# Editing a minibinder against a bacterial metal-sensitive transcriptional regulator

The target is a metal-sensitive transcriptional regulator from bacteria: MEVADMSLAKARAVSIYLEPELIESLQNRLNRIEGHVRGITRMLDERENCDDILVQLSAIKAALNQVTIKLLEGHMNTCLAECAATGDIEAFDHFRRSVELVMKNA

The starting binder is: DLEELKELMELLARFIRMFEELAEEVDSEALRERIERFVEELKSLLEDLAEEIEEEEEEEEEEEERRRRRDS

The predicted pose of the binder on its target:
């Protein structure tokens, strides 16, 4: 159990080496999105207008897009700092793959 | 999701510029060459992204035209 978690933690450490302030900001944004999703669940329960619900879903998609872009920005800043500090540019390959993932799922 | 792709393109363009500036400041020629190769990879991704955006815009235009025909 702990060994499997360590392997996942290593992968996340490479990807999640982000400034604590950015992590908190992203978490706050995601918490707001979670509340928004629960609001839509209530709208369905109350049988609100379908178009109004679609508008809210569009807003959630836009908010998630903002989280994605900010995460990539933080990831790149980490790669840049690592290169400047150690001369290790292998982190750039990880960033390149992250960009491709976003393009594929966009 | 055309807006997400456009935001990604703007971000990628900014990163290319940042890495080009870094390459000018780095003392190690080996590191500079690797950064420059990475910049070329990012530019290739930017071109791929531009194609995806153009395809998405064409799909939206086709959908808009179909809606107009229905409304007529």
């Amino acid at each position: 159990m702990e060994v499997a978690d360590m392997s996942l933690a290593k992968a996340r450490a490479v990807s999640i080496y982000l400034e604590p302030e950015l992590i908190e900001s992203l978490q706050n944004r995601l918490n707001r999105i979670e509340g928004h999703v629960r609001g839509i669940t209530r709208m369905l329960d109350e049988r609100e207008n379908c178009d109004d619900i679609l508008v809210q879903l569009s807003a959630i998609k836009a908010a998630l897009n903002q989280v994605t872009i900010k995460l990539l920005e933080g990831h790149m800043n980490t790669c840049l700092a690592e290169c400047a500090a150690t001369g290790d540019i292998e982190a750039f390959d990880h960033f390149r793959r992250s960009v491709e993932l976003v393009m594929k799922n966009a | 999701d055309l807006e997400e792709l456009k935001e990604l393109m703007e971000l990628l363009a900014r990163f290319i510029r940042m890495f080009e500036e870094l390459a000018e400041e780095v003392d190690s020629e080996a590191l500079r060459e690797r950064i420059e190769r990475f910049v070329e990879e990012l530019k290739s991704l930017l071109e791929d992204l531009a194609e995806e955006i153009e395809e998405e815009e064409e799909e939206e235009e086709e959908e808009e035209e179909r809606r107009r025909r229905r409304d007529s």

Every structure and outcome here comes from computational prediction, and none from measurement.

## The edges of the interface

The first mutant changes binder glutamate 47 to alanine: probably a wash. Neither side chain keeps a steady contact with the target from this spot on helix 2, so there seems little to gain or lose. Glu47 stays.

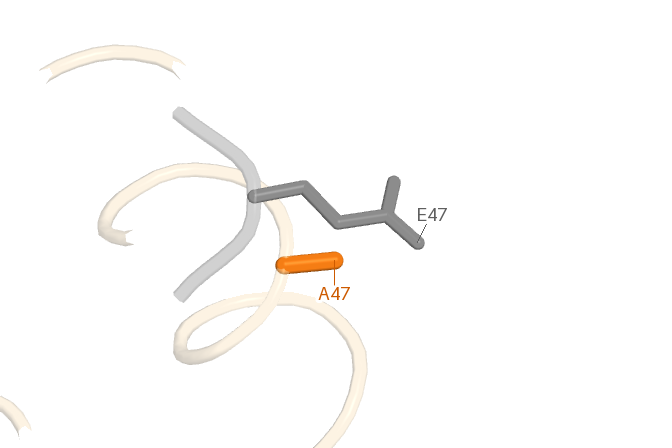
Glutamate 47 to alanine, with the old side chain gray and the new one orange; target residues, blue in close-ups, are too distant to appear here. These views use one predicted model apiece and draw its polar contacts as dashes; only those that persist from model to model count as bonds in the text.

With binder arginine 34 changed to leucine, the target is predicted to be engaged about as well as by the best design so far. Arg34, on helix 2, rests against target Ile89. The leucine cannot be placed reliably, so contacts don't explain the tie, and the edit is dropped.

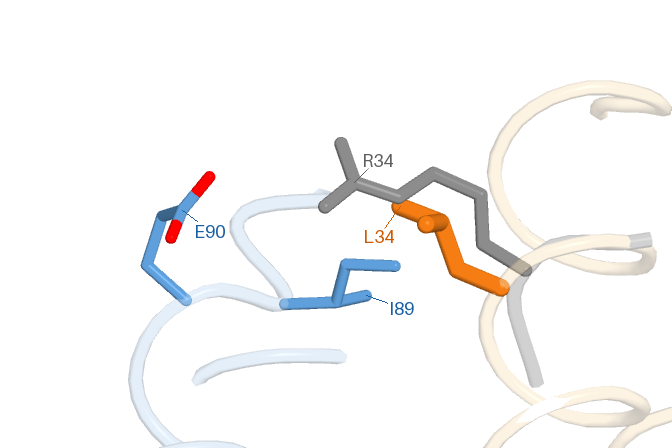
Arginine 34 to leucine, overlaid on the earlier pose, with target Ile89 and Glu90.

In the arginine 14 to lysine mutant, predicted recognition of the target about equals that of the best design so far. Both side chains form a salt bridge from helix 1 to target Glu73, suggesting that either positive group serves. The binder keeps Arg14.

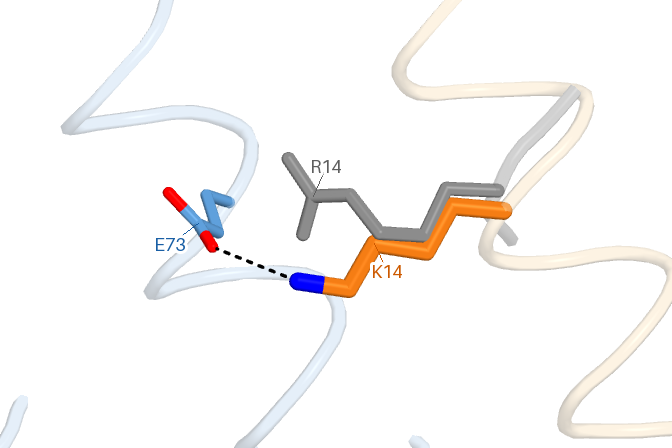
Arginine 14 to lysine, beside target Glu73.

Binder methionine 18 to phenylalanine is a probable impairment. Met18, on helix 1, lies against target Leu80, while the ring's placement is uncertain. A rigid aromatic group may fit poorly where a flexible chain can adapt. Methionine stays.

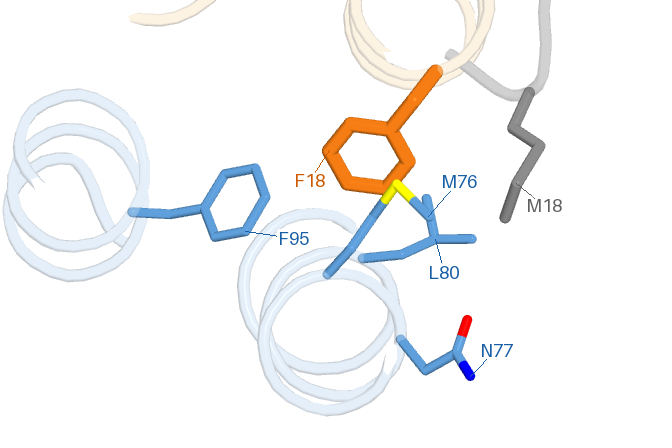
Methionine 18 to phenylalanine, with target Met76, Asn77, Leu80 and Phe95.

## Around the target's C-terminus

With binder glutamate 52 changed to arginine, the target is predicted to be engaged better than by the best design so far. Glu52 has no stable partner, whereas Arg52 reaches from helix 2 to hydrogen-bond with the backbone of target Met103 and Ala106. Arginine is long and can donate hydrogen bonds to backbone carbonyls, which plausibly explains the gain, although packing also rearranges around target Met76 and Leu80. Arg52 is carried forward.

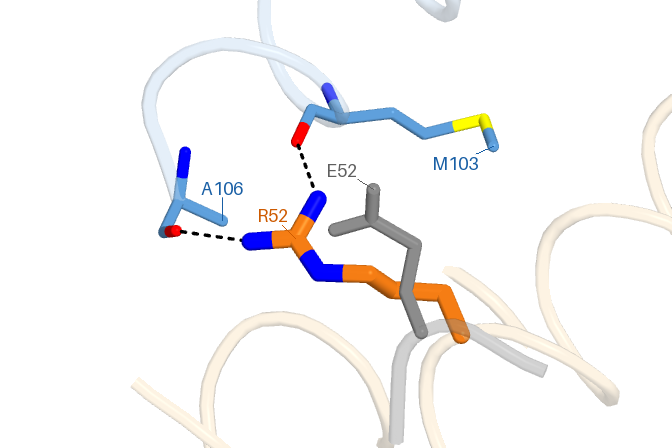
Glutamate 52 to arginine, with target Met103 and Ala106.

In the leucine 5 to isoleucine mutant, modelled recognition is poorer than in the best design so far. Binder Leu5, on helix 1, sits against target Ala106, which isoleucine only grazes, and binder Leu8 loses target Val99. Branching closer to the backbone may spoil the fit despite the similar hydrophobicity. Leucine is retained.

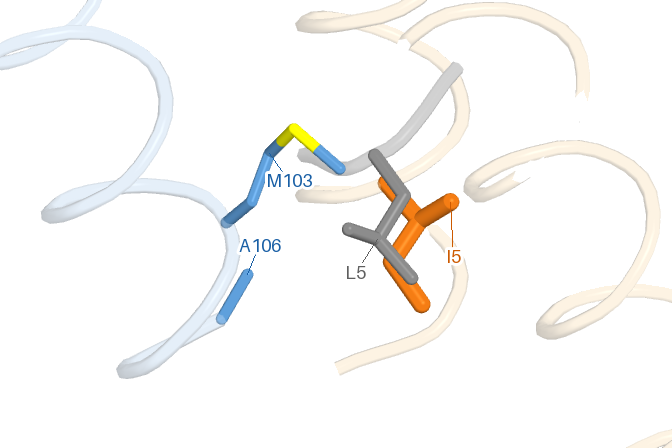
Leucine 5 to isoleucine, near target Met103 and Ala106.

## Along the binder's helix 1

Binder methionine 18 to asparagine comes out as a probable tie. Asparagine still meets target Leu80, as methionine does. Since a smaller polar residue is tolerated and phenylalanine is not, bulk or shape seems to matter more here than hydrophobicity. The edit is not kept.

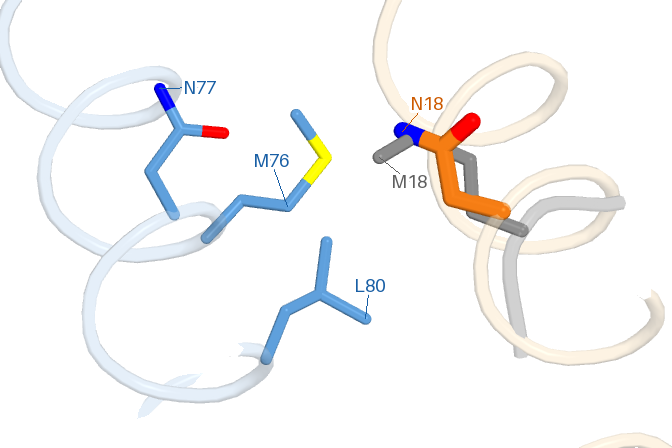
Methionine 18 to asparagine, with target Met76, Asn77 and Leu80.

With binder leucine 11 changed to phenylalanine, predicted engagement is far worse than for the best design so far. Leu11 nestles among target Leu72, Glu73 and Met76. The mutant has no dependable pose, so crowding by the ring is only a guess. Leucine stays.

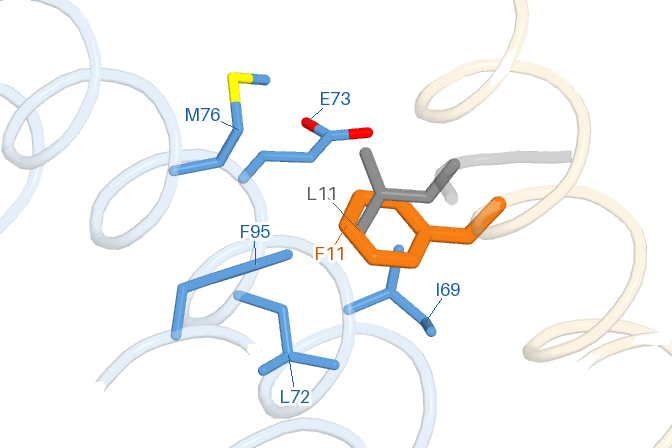
Leucine 11 to phenylalanine, with target Ile69, Leu72, Glu73, Met76 and Phe95.

In the glutamate 7 to aspartate mutant, recognition is expected to roughly match the best design so far. The shorter acid keeps touching target Ile69 but gives up a hydrogen bond to target Gln66. That bond apparently adds little, perhaps because water competes for it. The binder keeps Glu7.

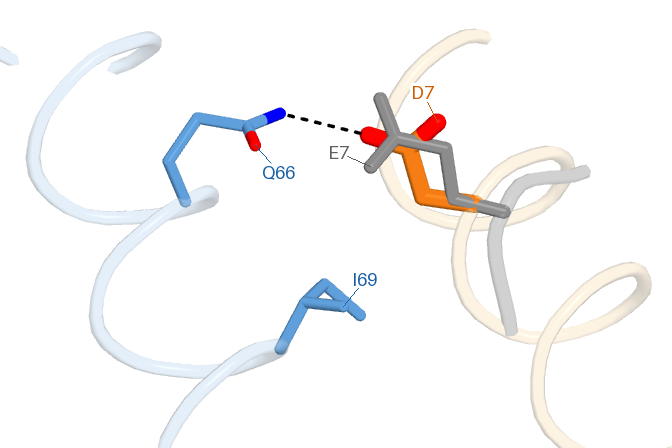
Glutamate 7 to aspartate, with target Gln66 and Ile69.

## The hydrophobic face across both helices

Binder phenylalanine 38 to asparagine: probably no real change. Phe38, on helix 2, leans on target Ile89 and Phe92, and asparagine keeps only the latter. Meanwhile binder Phe15 picks up target Cys79 and Phe92, and binder Leu42 meets target Arg96, which may compensate. Phenylalanine remains.

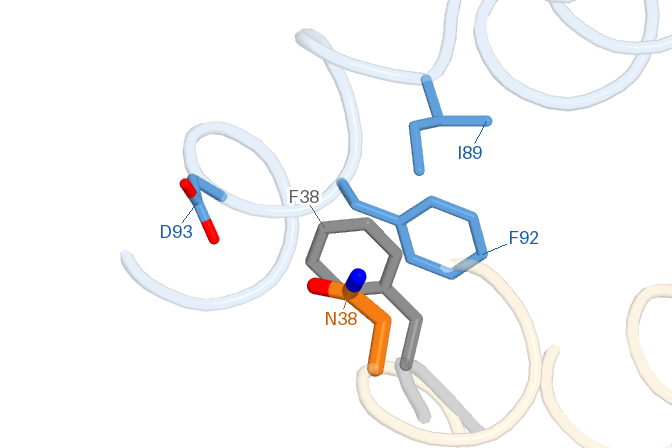
Phenylalanine 38 to asparagine, with target Ile89, Phe92 and Asp93.

With binder leucine 11 changed to threonine, the target is predicted to be held about as well as by the best design so far. The position trades target Leu72, Glu73 and Met76 for Ile69, while binder Phe15 takes over the first two. The interface seems able to adjust to a smaller residue here more easily than to a larger one. The edit is left behind.

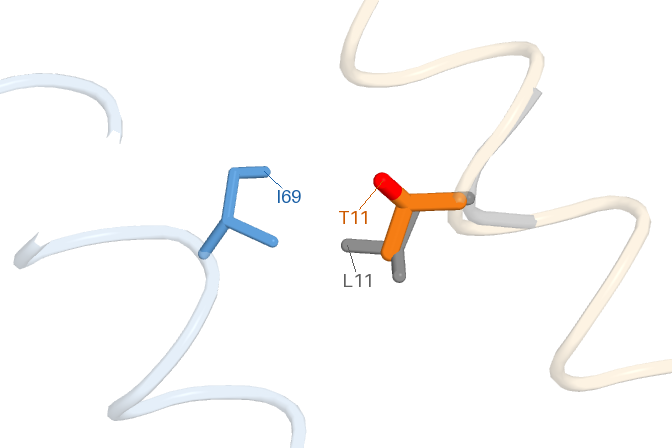
Leucine 11 to threonine beside target Ile69, with the old binder overlaid on the new pose.

In the leucine 45 to tryptophan mutant, predicted recognition is greatly improved over the best design so far. Both residues reach from helix 2 to target Val99, Glu100 and Met103, but the broad indole presumably covers that patch more fully. The pose also shifts: binder Leu12 gains target Met103 and binder Phe15 gains target Leu72 and Val99, while binder Glu4 and Leu5 leave target Ala106. The benefit may come from this reseating as well as from the ring itself. Trp45 is carried forward alongside Arg52.

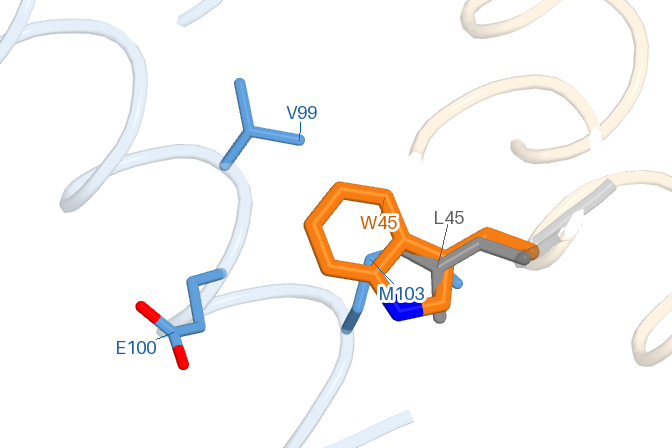
Leucine 45 to tryptophan with target Val99, Glu100 and Met103, the old binder overlaid on the new pose.

Binder leucine 11 to phenylalanine, now tried with Trp45 present, is a probable severe impairment. In this pose Leu11 fits against target Ile69, Leu72 and Glu73, and the phenylalanine mutant again cannot be positioned with confidence. The same result in both backgrounds supports the idea that room is limited. Leucine stays.

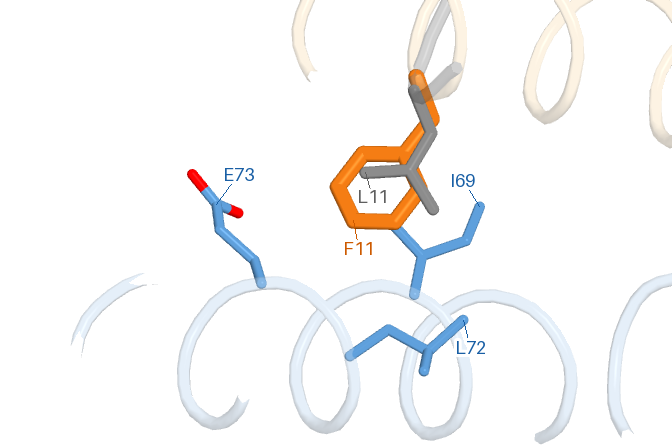
Leucine 11 to phenylalanine, with target Ile69, Leu72 and Glu73.

With binder isoleucine 35 changed to alanine, computed engagement is worse than for the best design so far. Ile35, on helix 2, presses against target Phe92, which alanine's methyl group hardly reaches. Binder Phe19 and Leu22 also lose target Met76 and Ala84, respectively. A salt bridge appears between binder Glu41 and target Arg96, but apparently cannot repay the lost packing. Isoleucine is kept.

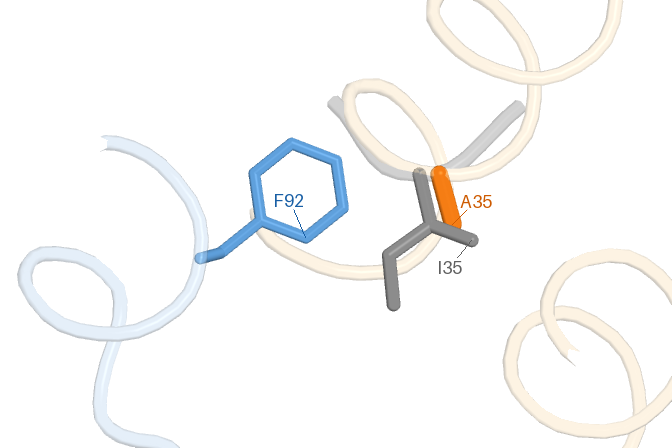
Isoleucine 35 to alanine, beside target Phe92.

In the phenylalanine 15 to arginine mutant, modelled recognition is far poorer than in the best design so far. Binder Phe15 projects from helix 1 into a nonpolar cluster of target Leu72, Met76, Phe95 and Val99. Arginine keeps only Met76 of these and hydrogen-bonds to target Asn77, while the neighbouring salt bridge from binder Arg14 to target Glu73 disappears. A charged group is likely a poor substitute for a ring in such greasy surroundings. The edit is discarded.

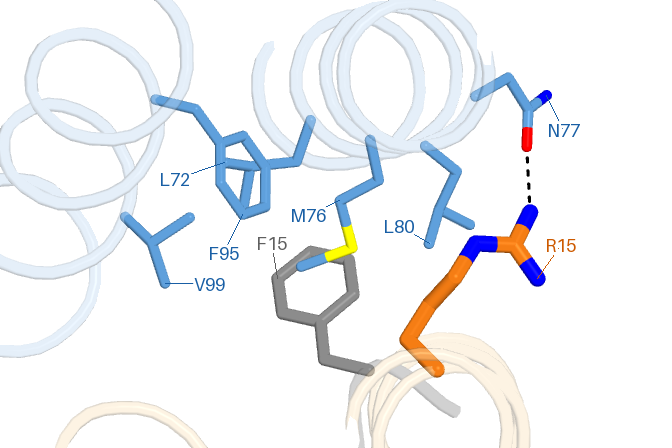
Phenylalanine 15 to arginine, with target Leu72, Met76, Asn77, Leu80, Phe95 and Val99.

## The target's Gly87 loop and the helix after it

Binder leucine 31 to serine: probably a large setback. Leu31, on helix 2, covers target Gly87, Ile89 and Phe92, whereas serine merely brushes Gly87. Binder Phe15 also loses target Val99. Serine is presumably too short and polar for this patch, and leucine stays.

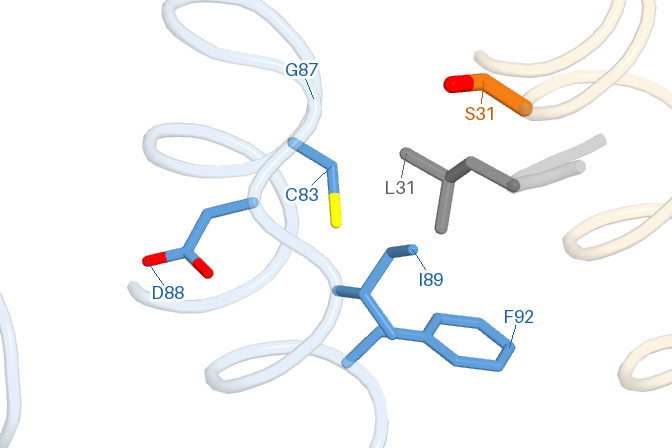
Leucine 31 to serine, with target Cys83, Gly87, Asp88, Ile89 and Phe92.

With binder phenylalanine 38 changed to tyrosine, the target is predicted to be engaged far worse than by the best design so far. Phe38 now lies against target Phe92, Phe95, Arg96 and Val99. Tyrosine hydrogen-bonds to target Asp93 and touches Ile89, but leaves Phe95 and Val99. The binder moves, and its Leu12 and Phe15 lose the contacts that arrived with Trp45.

Asparagine is tolerated here in the earlier pose, so polarity alone is an unconvincing explanation. More likely, accommodating a hydroxyl on the tip of a full-sized ring pulls the binder out of its newer seating. Phenylalanine is retained.

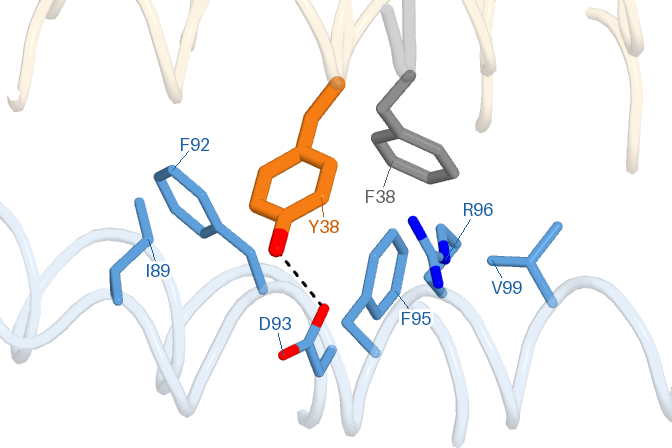
Phenylalanine 38 to tyrosine, with target Ile89, Phe92, Asp93, Phe95, Arg96 and Val99.

## The whole interface

The best design overall combines glutamate 52 to arginine with leucine 45 to tryptophan. Its interface is confidently modelled, and it is predicted to be far better than the start: DLEELKELMELLARFIRMFEELAEEVDSEALRERIERFVEELKSWLEDLAERIEEEEEEEEEEEERRRRRDS

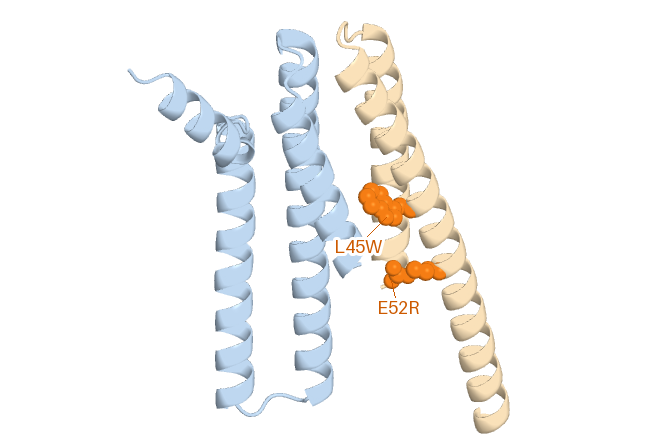
The final complex, with the target pale blue, the binder pale orange and the edited side chains Trp45 and Arg52 as orange spheres.

The predictions favor a closely fitted hydrophobic face spanning both binder helices. That means phenylalanine at binder position 15 for the cluster around target Met76 and Phe95, substantial aliphatic residues at binder positions 31 and 35 for target Phe92, and tryptophan at 45 over target Val99 and Met103. With that tryptophan present, they prefer phenylalanine to tyrosine at 38.

At the edges, they favor binder Arg52 for the target's C-terminal backbone, and accept either arginine or lysine at 14 opposite target Glu73. Binder positions 7, 34 and 47 each tolerate the one substitute tried.

They argue against phenylalanine at binder positions 11 and 18, where smaller polar residues are tolerated, and against isoleucine at 5, arginine at 15 and small side chains at 31 or 35. In these models, a new hydrogen bond or salt bridge does not make up for lost packing in the hydrophobic centre.